Substitutions in a minibinder against a phage tail assembly chaperone-like protein

The target is a phage tail assembly chaperone-like domain-containing protein from Alteromonadales, possibly a single domain of it. Its sequence: MESQVSDFENQMPAEQLLAESKWATVKAIRDAHLKATDWVVVKHQEVGEALPEEFVAYRQALRDIPQTFDNPDEVVWPQKPAI

The site is mostly helical and mixes small and nonpolar side chains with polar and charged ones. The binder is a 74-residue minibinder, starting from this sequence: QSEKEAEKYINSFVKAQIKINTSFLKKNRKLLSEKSKKILDEIPNMKNLRIAIEKLQDLVAEVIQKEKEEAAAQ

A model of the two together, with the target as the first chain:
Amino acid sequence: MESQVSDFENQMPAEQLLAESKWATVKAIRDAHLKATDWVVVKHQEVGEALPEEFVAYRQALRDIPQTFDNPDEVVWPQKPAI
Amino acid sequence: QSEKEAEKYINSFVKAQIKINTSFLKKNRKLLSEKSKKILDEIPNMKNLRIAIEKLQDLVAEVIQKEKEEAAAQ
């Protein structure tokens, strides 16, 4: 009840709301894919091995999605390496 | 197992977006077609939240188009 006033009169434009909703969805999916491969990172650290280059590239491509694509509808998901 | 955990993770973040988009659509319900109003009303019954948010995003795009059409008519 305290935050009043100007936010009601400055309601986010529908186009901005749609873009933010789509980007939030993309970023959630990206984060899920990163989390799903965290065990590979831990596994290699435990045995003193470097993370295989294909996983390095995959995880970097995931982290870069918001900078690589201007339009969330145009996101191309990198291929997950075989385990 | 890992894919099931990823789906739960995605769903937890998508729920907030579902609330935001639904609130916007309820405020702009009059701009939706009757078919789209029925879709909006069925959203709470959907089990697959990724499909639910995609449908909501389609409805928001409909509102955007209707707003453009009304502005051009004035």
């Amino acid at each position: 009840m305290e935050s009043q006033v100007s936010d009601f009169e400055n309601q986010m434009p529908a186009e901005q709301l749609l873009a933010e909703s789509k980007w939030a969805t993309v970023k959630a999916i990206r984060d899920a894919h990163l989390k799903a491969t965290d065990w590979v990172v831990v596994k290699h650290q435990e045995v003193g091995e470097a993370l295989p280059e294909e996983f390095v590239a995959y995880r970097q491509a995931l982290r870069d999605i918001p900078q690589t694509f201007d339009n969330p509808d145009e996101v191309v998901w990198p291929q997950k390496p075989a385990i | 197992q890992s894919e099931k955990e990823a789906e739960k993770y995605i769903n937890s973040f998508v729920k907030a977006q579902i609330k935001i988009n639904t609130s916007f659509l309820k405020k702009n319900r009059k701009l939706l077609s009757e078919k789209s109003k029925k879709i909006l009303d069925e959203i709470p019954n959907m089990k697959n939240l990724r499909i639910a948010i995609e449908k909501l995003q389609d409805l928001v795009a409909e509102v955007i188009q209707k707003e453009k059409e009304e502005a051009a008519a004035q």

At the start, binder helix 1 runs along the target from Ala14 to Lys35, while helix 3 covers the stretch from target Ala14 to Lys22. Both helices hydrogen bond to target Ser21. All structures and effects on binding described here are computed rather than measured. Each design is made from the baseline, the best design so far, and compared with it.

The modeled complex suggests that Ile10Lys leaves binding about the same. Binder Ile10, in helix 1, rests against target Ile29 and Ala32. Lysine keeps only the Ile29 contact, probably through its hydrocarbon stem, and binder Arg50 now meets Ile29 too, which may offset the loss. The starting design remains the baseline.

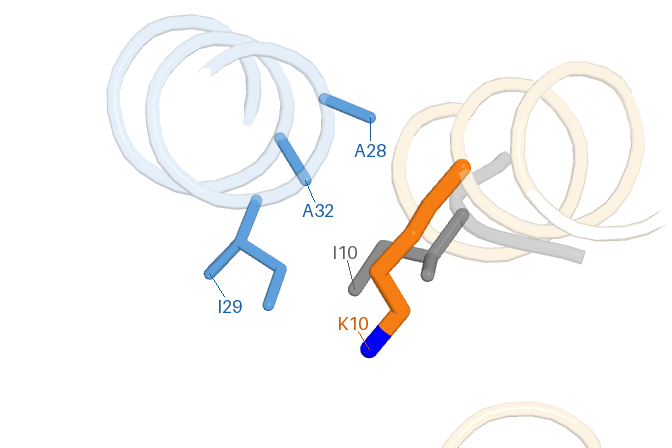
Ile10Lys, with the old side chain in gray, the new one in orange, and target Ala28, Ile29 and Ala32 in blue. Dashes in these pictures mark polar contacts in a single prediction; a bond that most other predictions lack is treated as absent in the text.

Val14Tyr is expected to improve binding greatly. Valine at this helix 1 position has no steady contact with the target, whereas the longer tyrosine grazes target Thr25 and Ile29. Near the start of the helix, binder Ser2 gains packing against target Ala36 and Trp39, and binder Ala6 against Ala36. Since the ring itself touches so lightly, the benefit may come from better seating of the whole helix. This design becomes the baseline.

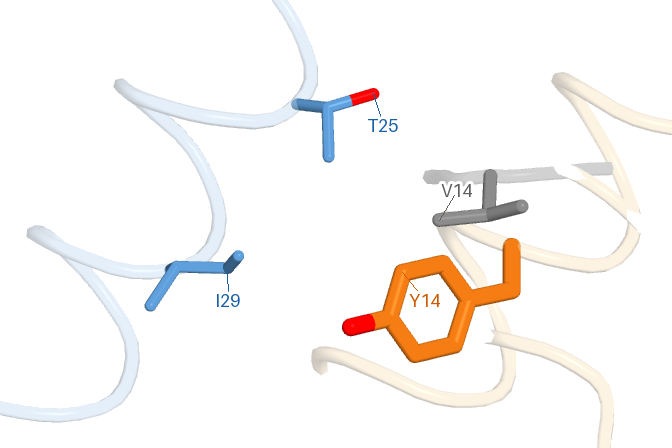
Val14Tyr beside target Thr25 and Ile29.

With Glu67Gln in place, the binder roughly matches the baseline in predicted binding. Binder Glu67, in helix 3, only brushes target Asn10 and Ala14, and glutamine has no consistent contact. The negative charge seems dispensable at this edge of the site. The baseline keeps glutamate.

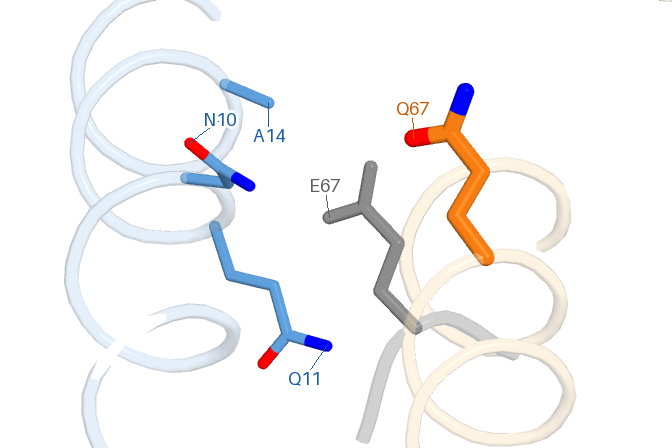
Glu67Gln with target Asn10, Gln11 and Ala14.

Predicted binding deteriorates sharply after Tyr9Asp. Binder Tyr9, in helix 1, lies across target Ala28, Asp31, Ala32 and Lys35 and hydrogen bonds to Asp31. Aspartate trades all of this for a salt bridge to Lys35. Binder Ser2 also loses its packing, although binder Glu3 picks up target Ala36. A charge pair apparently cannot replace the broad ring, and repulsion from target Asp31 may add to the cost. Tyrosine stays.

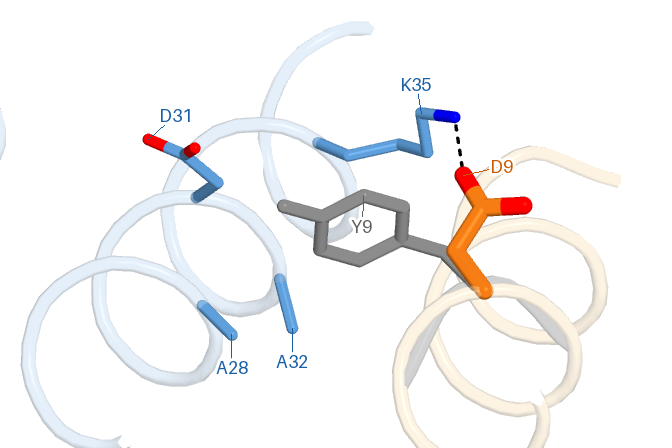
Tyr9Asp with target Ala28, Asp31, Ala32 and Lys35.

The modeled complex suggests that Phe13Leu loosens binding. The ring of binder Phe13, in helix 1, covers target Ala24, Thr25 and Ala28, while leucine reaches only Ala28. These small residues probably form a shallow surface that suits a flat ring. Binder Gln17 gains packing with target Ala24 and binder Gln57 a hydrogen bond to target Thr25, but binder Ser2 loses its contacts and binder Ala6 leaves target Ala32. The substitution is dropped.

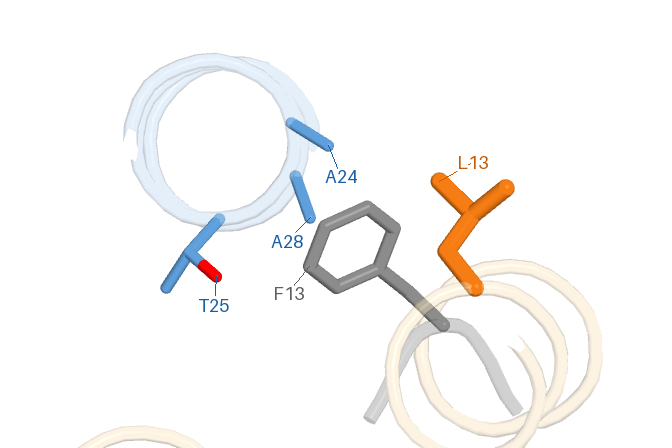
Phe13Leu against target Ala24, Thr25 and Ala28.

Phe13Tyr is expected to weaken binding greatly. Tyrosine hydrogen bonds to target Thr25 and still packs against Thr25 and Ala28, but loses Ala24. Contacts shift around target Ala36 and Ile29, and the hydrogen bonds from binder Tyr9 to target Asp31 and from binder Gln17 to target Ser21 disappear. Making room for the hydroxyl may displace helix 1. Phenylalanine stays.

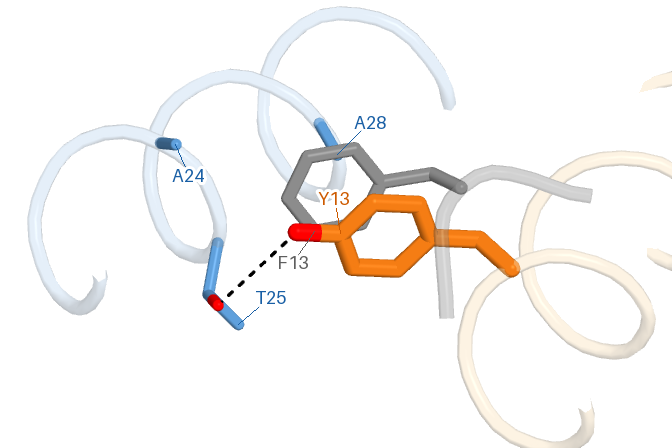
Phe13Tyr against target Ala24, Thr25 and Ala28.

With Ser2Ala in place, the binder is predicted to underperform the baseline. Binder Ser2, at the tip of helix 1, touches target Ala36 and Trp39, while alanine retains only Ala36. The serine hydroxyl seems to supply the reach to the tryptophan, and the baseline keeps it.

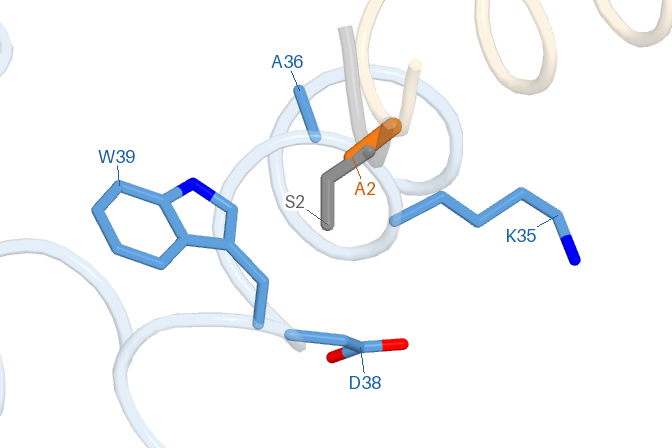
Ser2Ala with target Lys35, Ala36, Asp38 and Trp39.

Computed binding deteriorates markedly after Lys68Tyr. Binder Lys68, in helix 3, forms a salt bridge with target Glu15, which a neutral ring cannot do. Losing that pairing is a plausible cause, but the tyrosine cannot be placed reliably, so its contacts are unknown. Lysine is retained.

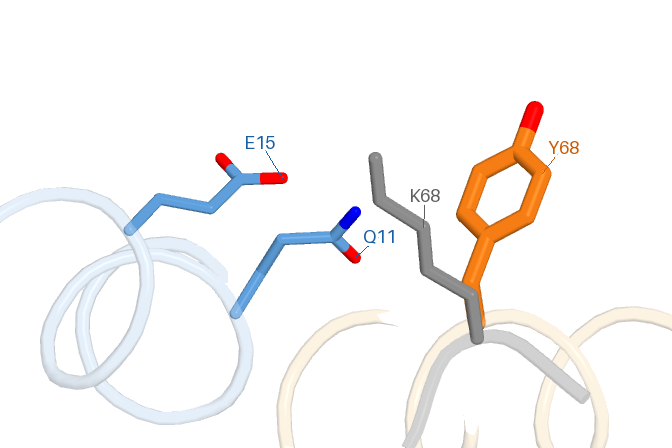
Lys68Tyr near target Gln11 and Glu15.

The modeled complex suggests that Ile53Pro loosens binding severely. Binder Ile53 only skims target Ser21, and the position of the proline is uncertain. Proline lacks the backbone amide hydrogen that a helix relies on, so disruption of helix 3 is a likelier cause than the loss of so light a contact. The baseline is unchanged.

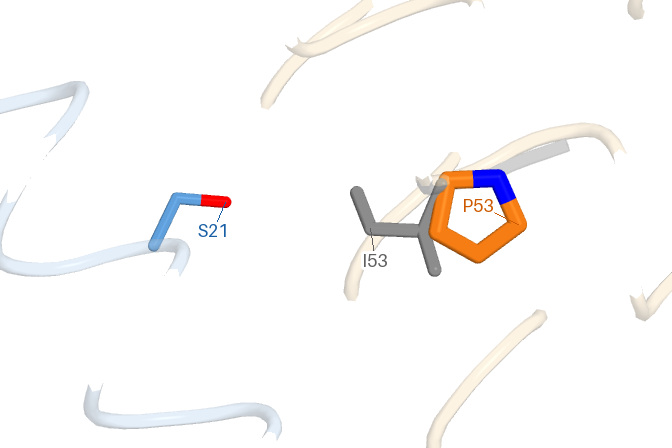
Ile53Pro near target Ser21.

Glu3Arg/Phe24Tyr is expected to weaken binding greatly. In helix 1, binder Glu3 lightly touches target Ala36 and Lys80, whereas arginine finds no stable partner. Binder residue 24 packs against target Ala14 and Leu17 with either ring, and binder Gln57 gains a hydrogen bond to target Thr25. A positive charge near Lys80 or a hydroxyl beside a nonpolar patch could be responsible, but this design cannot separate them. Neither substitution is kept.

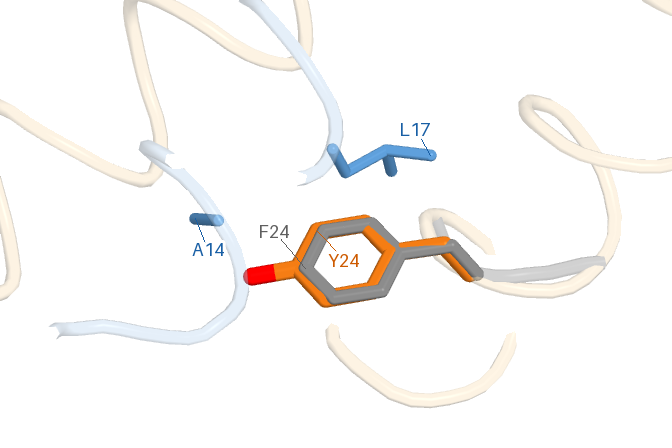
Phe24Tyr against target Ala14 and Leu17.

With Ala6Gln in place, the binder falls far below the baseline in predicted binding. The methyl group of binder Ala6 sits against target Ala32 and Ala36, and glutamine keeps only Ala36. Binder Ser2 loses its packing, and binder Tyr9 its hydrogen bond to target Asp31. The helices probably approach too closely here for a long side chain, and alanine stays.

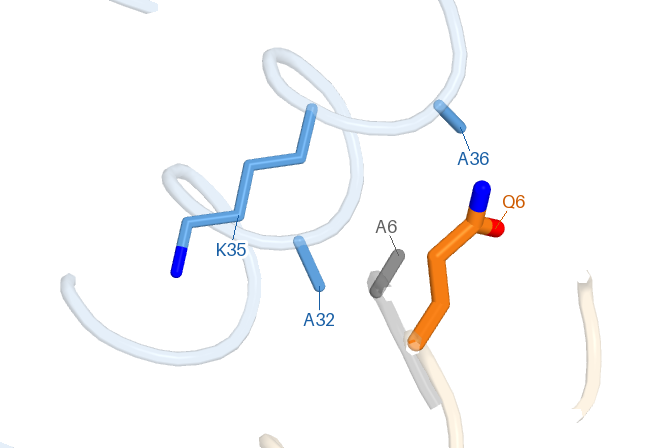
Ala6Gln with target Ala32, Lys35 and Ala36.

Modeled binding deteriorates steeply after Glu3Asp. The binder side chain keeps its charge and shortens by a methylene group, and both acids make only glancing contact with target Ala36 and Lys80. Reach toward the lysine may matter, but the contacts do not explain so large a loss. Glutamate stays.

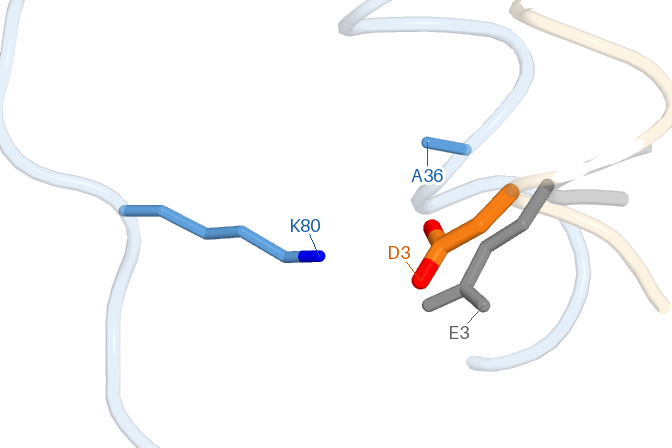
Glu3Asp near target Ala36 and Lys80.

The modeled complex suggests that Phe24Met/Gln57His tightens binding. In helix 3, histidine preserves the glutamine's packing against target Leu18 and Lys22 and its hydrogen bond to target Ser21, and also packs against that serine. Methionine does not hold the phenylalanine's contacts with target Ala14 and Leu17, and binder Tyr9 loses its hydrogen bond to target Asp31. A polar ring may fit well around Ser21, but neither substitution can be credited alone. Both enter the baseline.

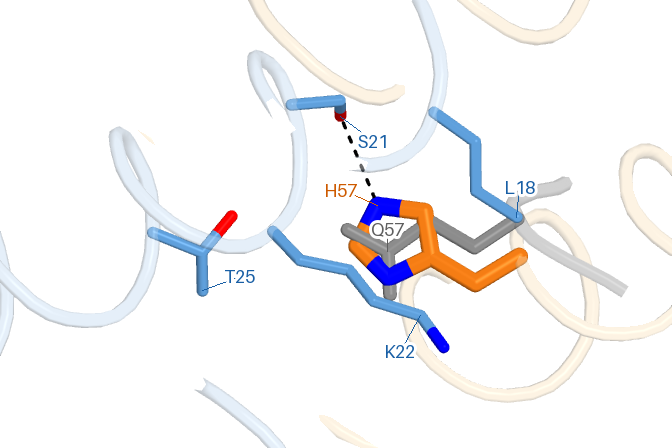
Gln57His with target Leu18, Ser21, Lys22 and Thr25.

Phe13Tyr, made on this new baseline, is expected to weaken binding greatly. This time tyrosine keeps target Ala24 and Ala28 but loses Thr25 and forms no hydrogen bond to the target. In both backgrounds it covers less of the patch than phenylalanine, suggesting that the hydroxyl fits poorly. It is not carried forward.

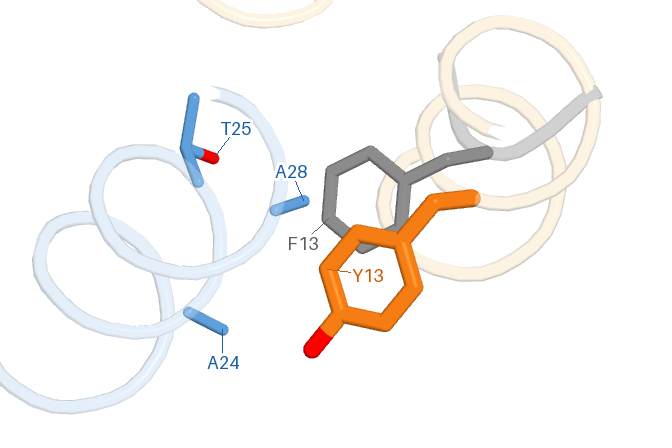
Phe13Tyr with target Ala24, Thr25 and Ala28.

With Ile53Leu in place, the binder is predicted to outperform the baseline. Binder Ile53 now grazes target Thr25, and leucine grazes both Ser21 and Thr25. That small difference hardly explains the gain. Leucine generally favors helices more than the beta-branched isoleucine does, so a steadier helix 3 is a possible reason, consistent with the proline result. Leucine joins the baseline.

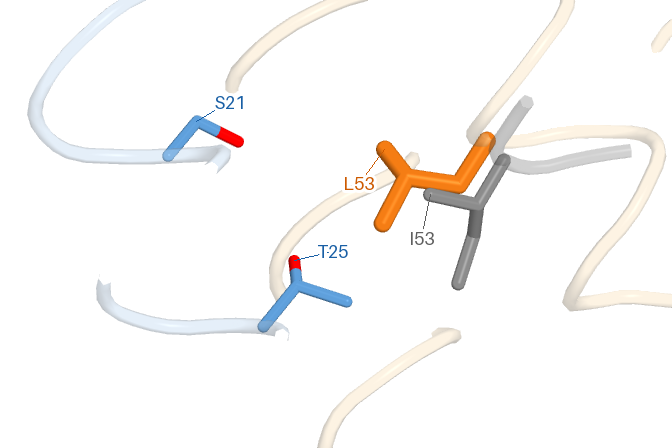
Ile53Leu near target Ser21 and Thr25.

Predicted binding deteriorates sharply after Ala6Glu. Glutamate keeps target Ala32 but loses Ala36. Binder Ser2 comes away from target Ala36 and Trp39, and binder Tyr9 from target Asp31, although binder Tyr14 settles against target Thr25. Neutral glutamine also fares badly here, so size is the likelier problem than charge. Alanine is retained.

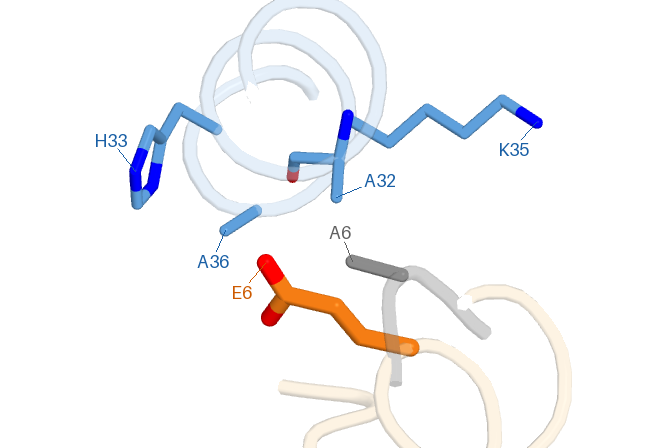
Ala6Glu with target Ala32, His33, Lys35 and Ala36.

The modeled complex suggests that Glu67Asp loosens binding. Binder Glu67 brushes target Ala14, while aspartate makes no lasting contact. Glutamine also loses that contact with no clear penalty, so aspartate's weaker preference for helices may be the better explanation. The baseline keeps glutamate.

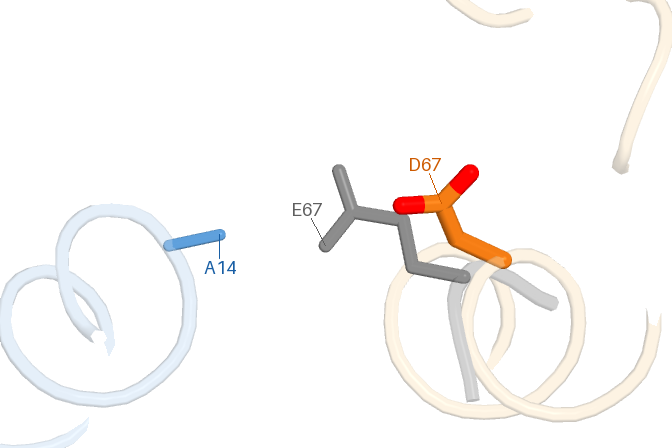
Glu67Asp near target Ala14.

The best design overall carries Val14Tyr/Phe24Met/Ile53Leu/Gln57His. It is predicted to bind far better than the start, and its interface is modeled with confidence. Its sequence: QSEKEAEKYINSFYKAQIKINTSMLKKNRKLLSEKSKKILDEIPNMKNLRIALEKLHDLVAEVIQKEKEEAAAQ

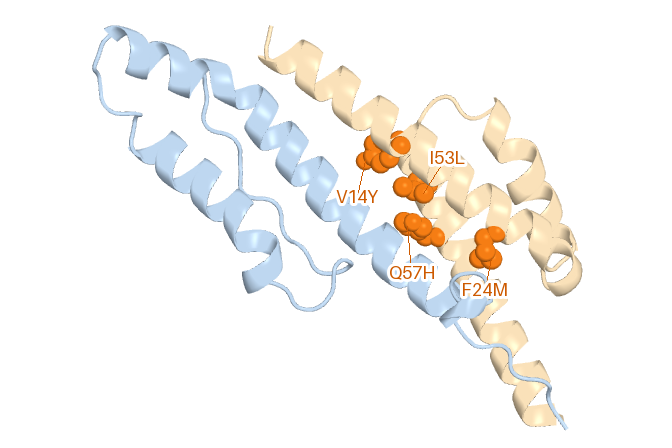
The whole final complex, with the target in pale blue, the binder in pale orange, and the side chains that differ from the start as orange spheres.

Against this target, the predictions favor a helix 1 that lies close to the alanine-rich surface. That means binder Ser2 against target Ala36 and Trp39, a small Ala6 opposite target Ala32 and Ala36, and Glu3, which forms a salt bridge with target Lys80 in the final model. Binder Tyr9 and Phe13 supply broad aromatic cover from target Ala24 to Lys35, and tyrosine is preferred to valine at binder position 14. Position 10 accepts either isoleucine or lysine.

Further along, the favored design surrounds target Ser21 with hydrogen bonds from binder Gln17, Asn21 and His57. Nonpolar binder Met24, which does pack in the final model, joins Val60 and Ile64 over the patch formed by target Ala14, Leu17 and Leu18. Helix 3 does best with leucine at 53, glutamate or glutamine at 67, and lysine rather than tyrosine at 68, although that lysine's salt bridge is not among the final contacts. In the binder, the predictions argue against long side chains at 6, leucine or tyrosine at 13, alanine at 2, proline at 53, and aspartate at 3, 9 or 67. They also caution against giving up broad packing for a new hydrogen bond or salt bridge.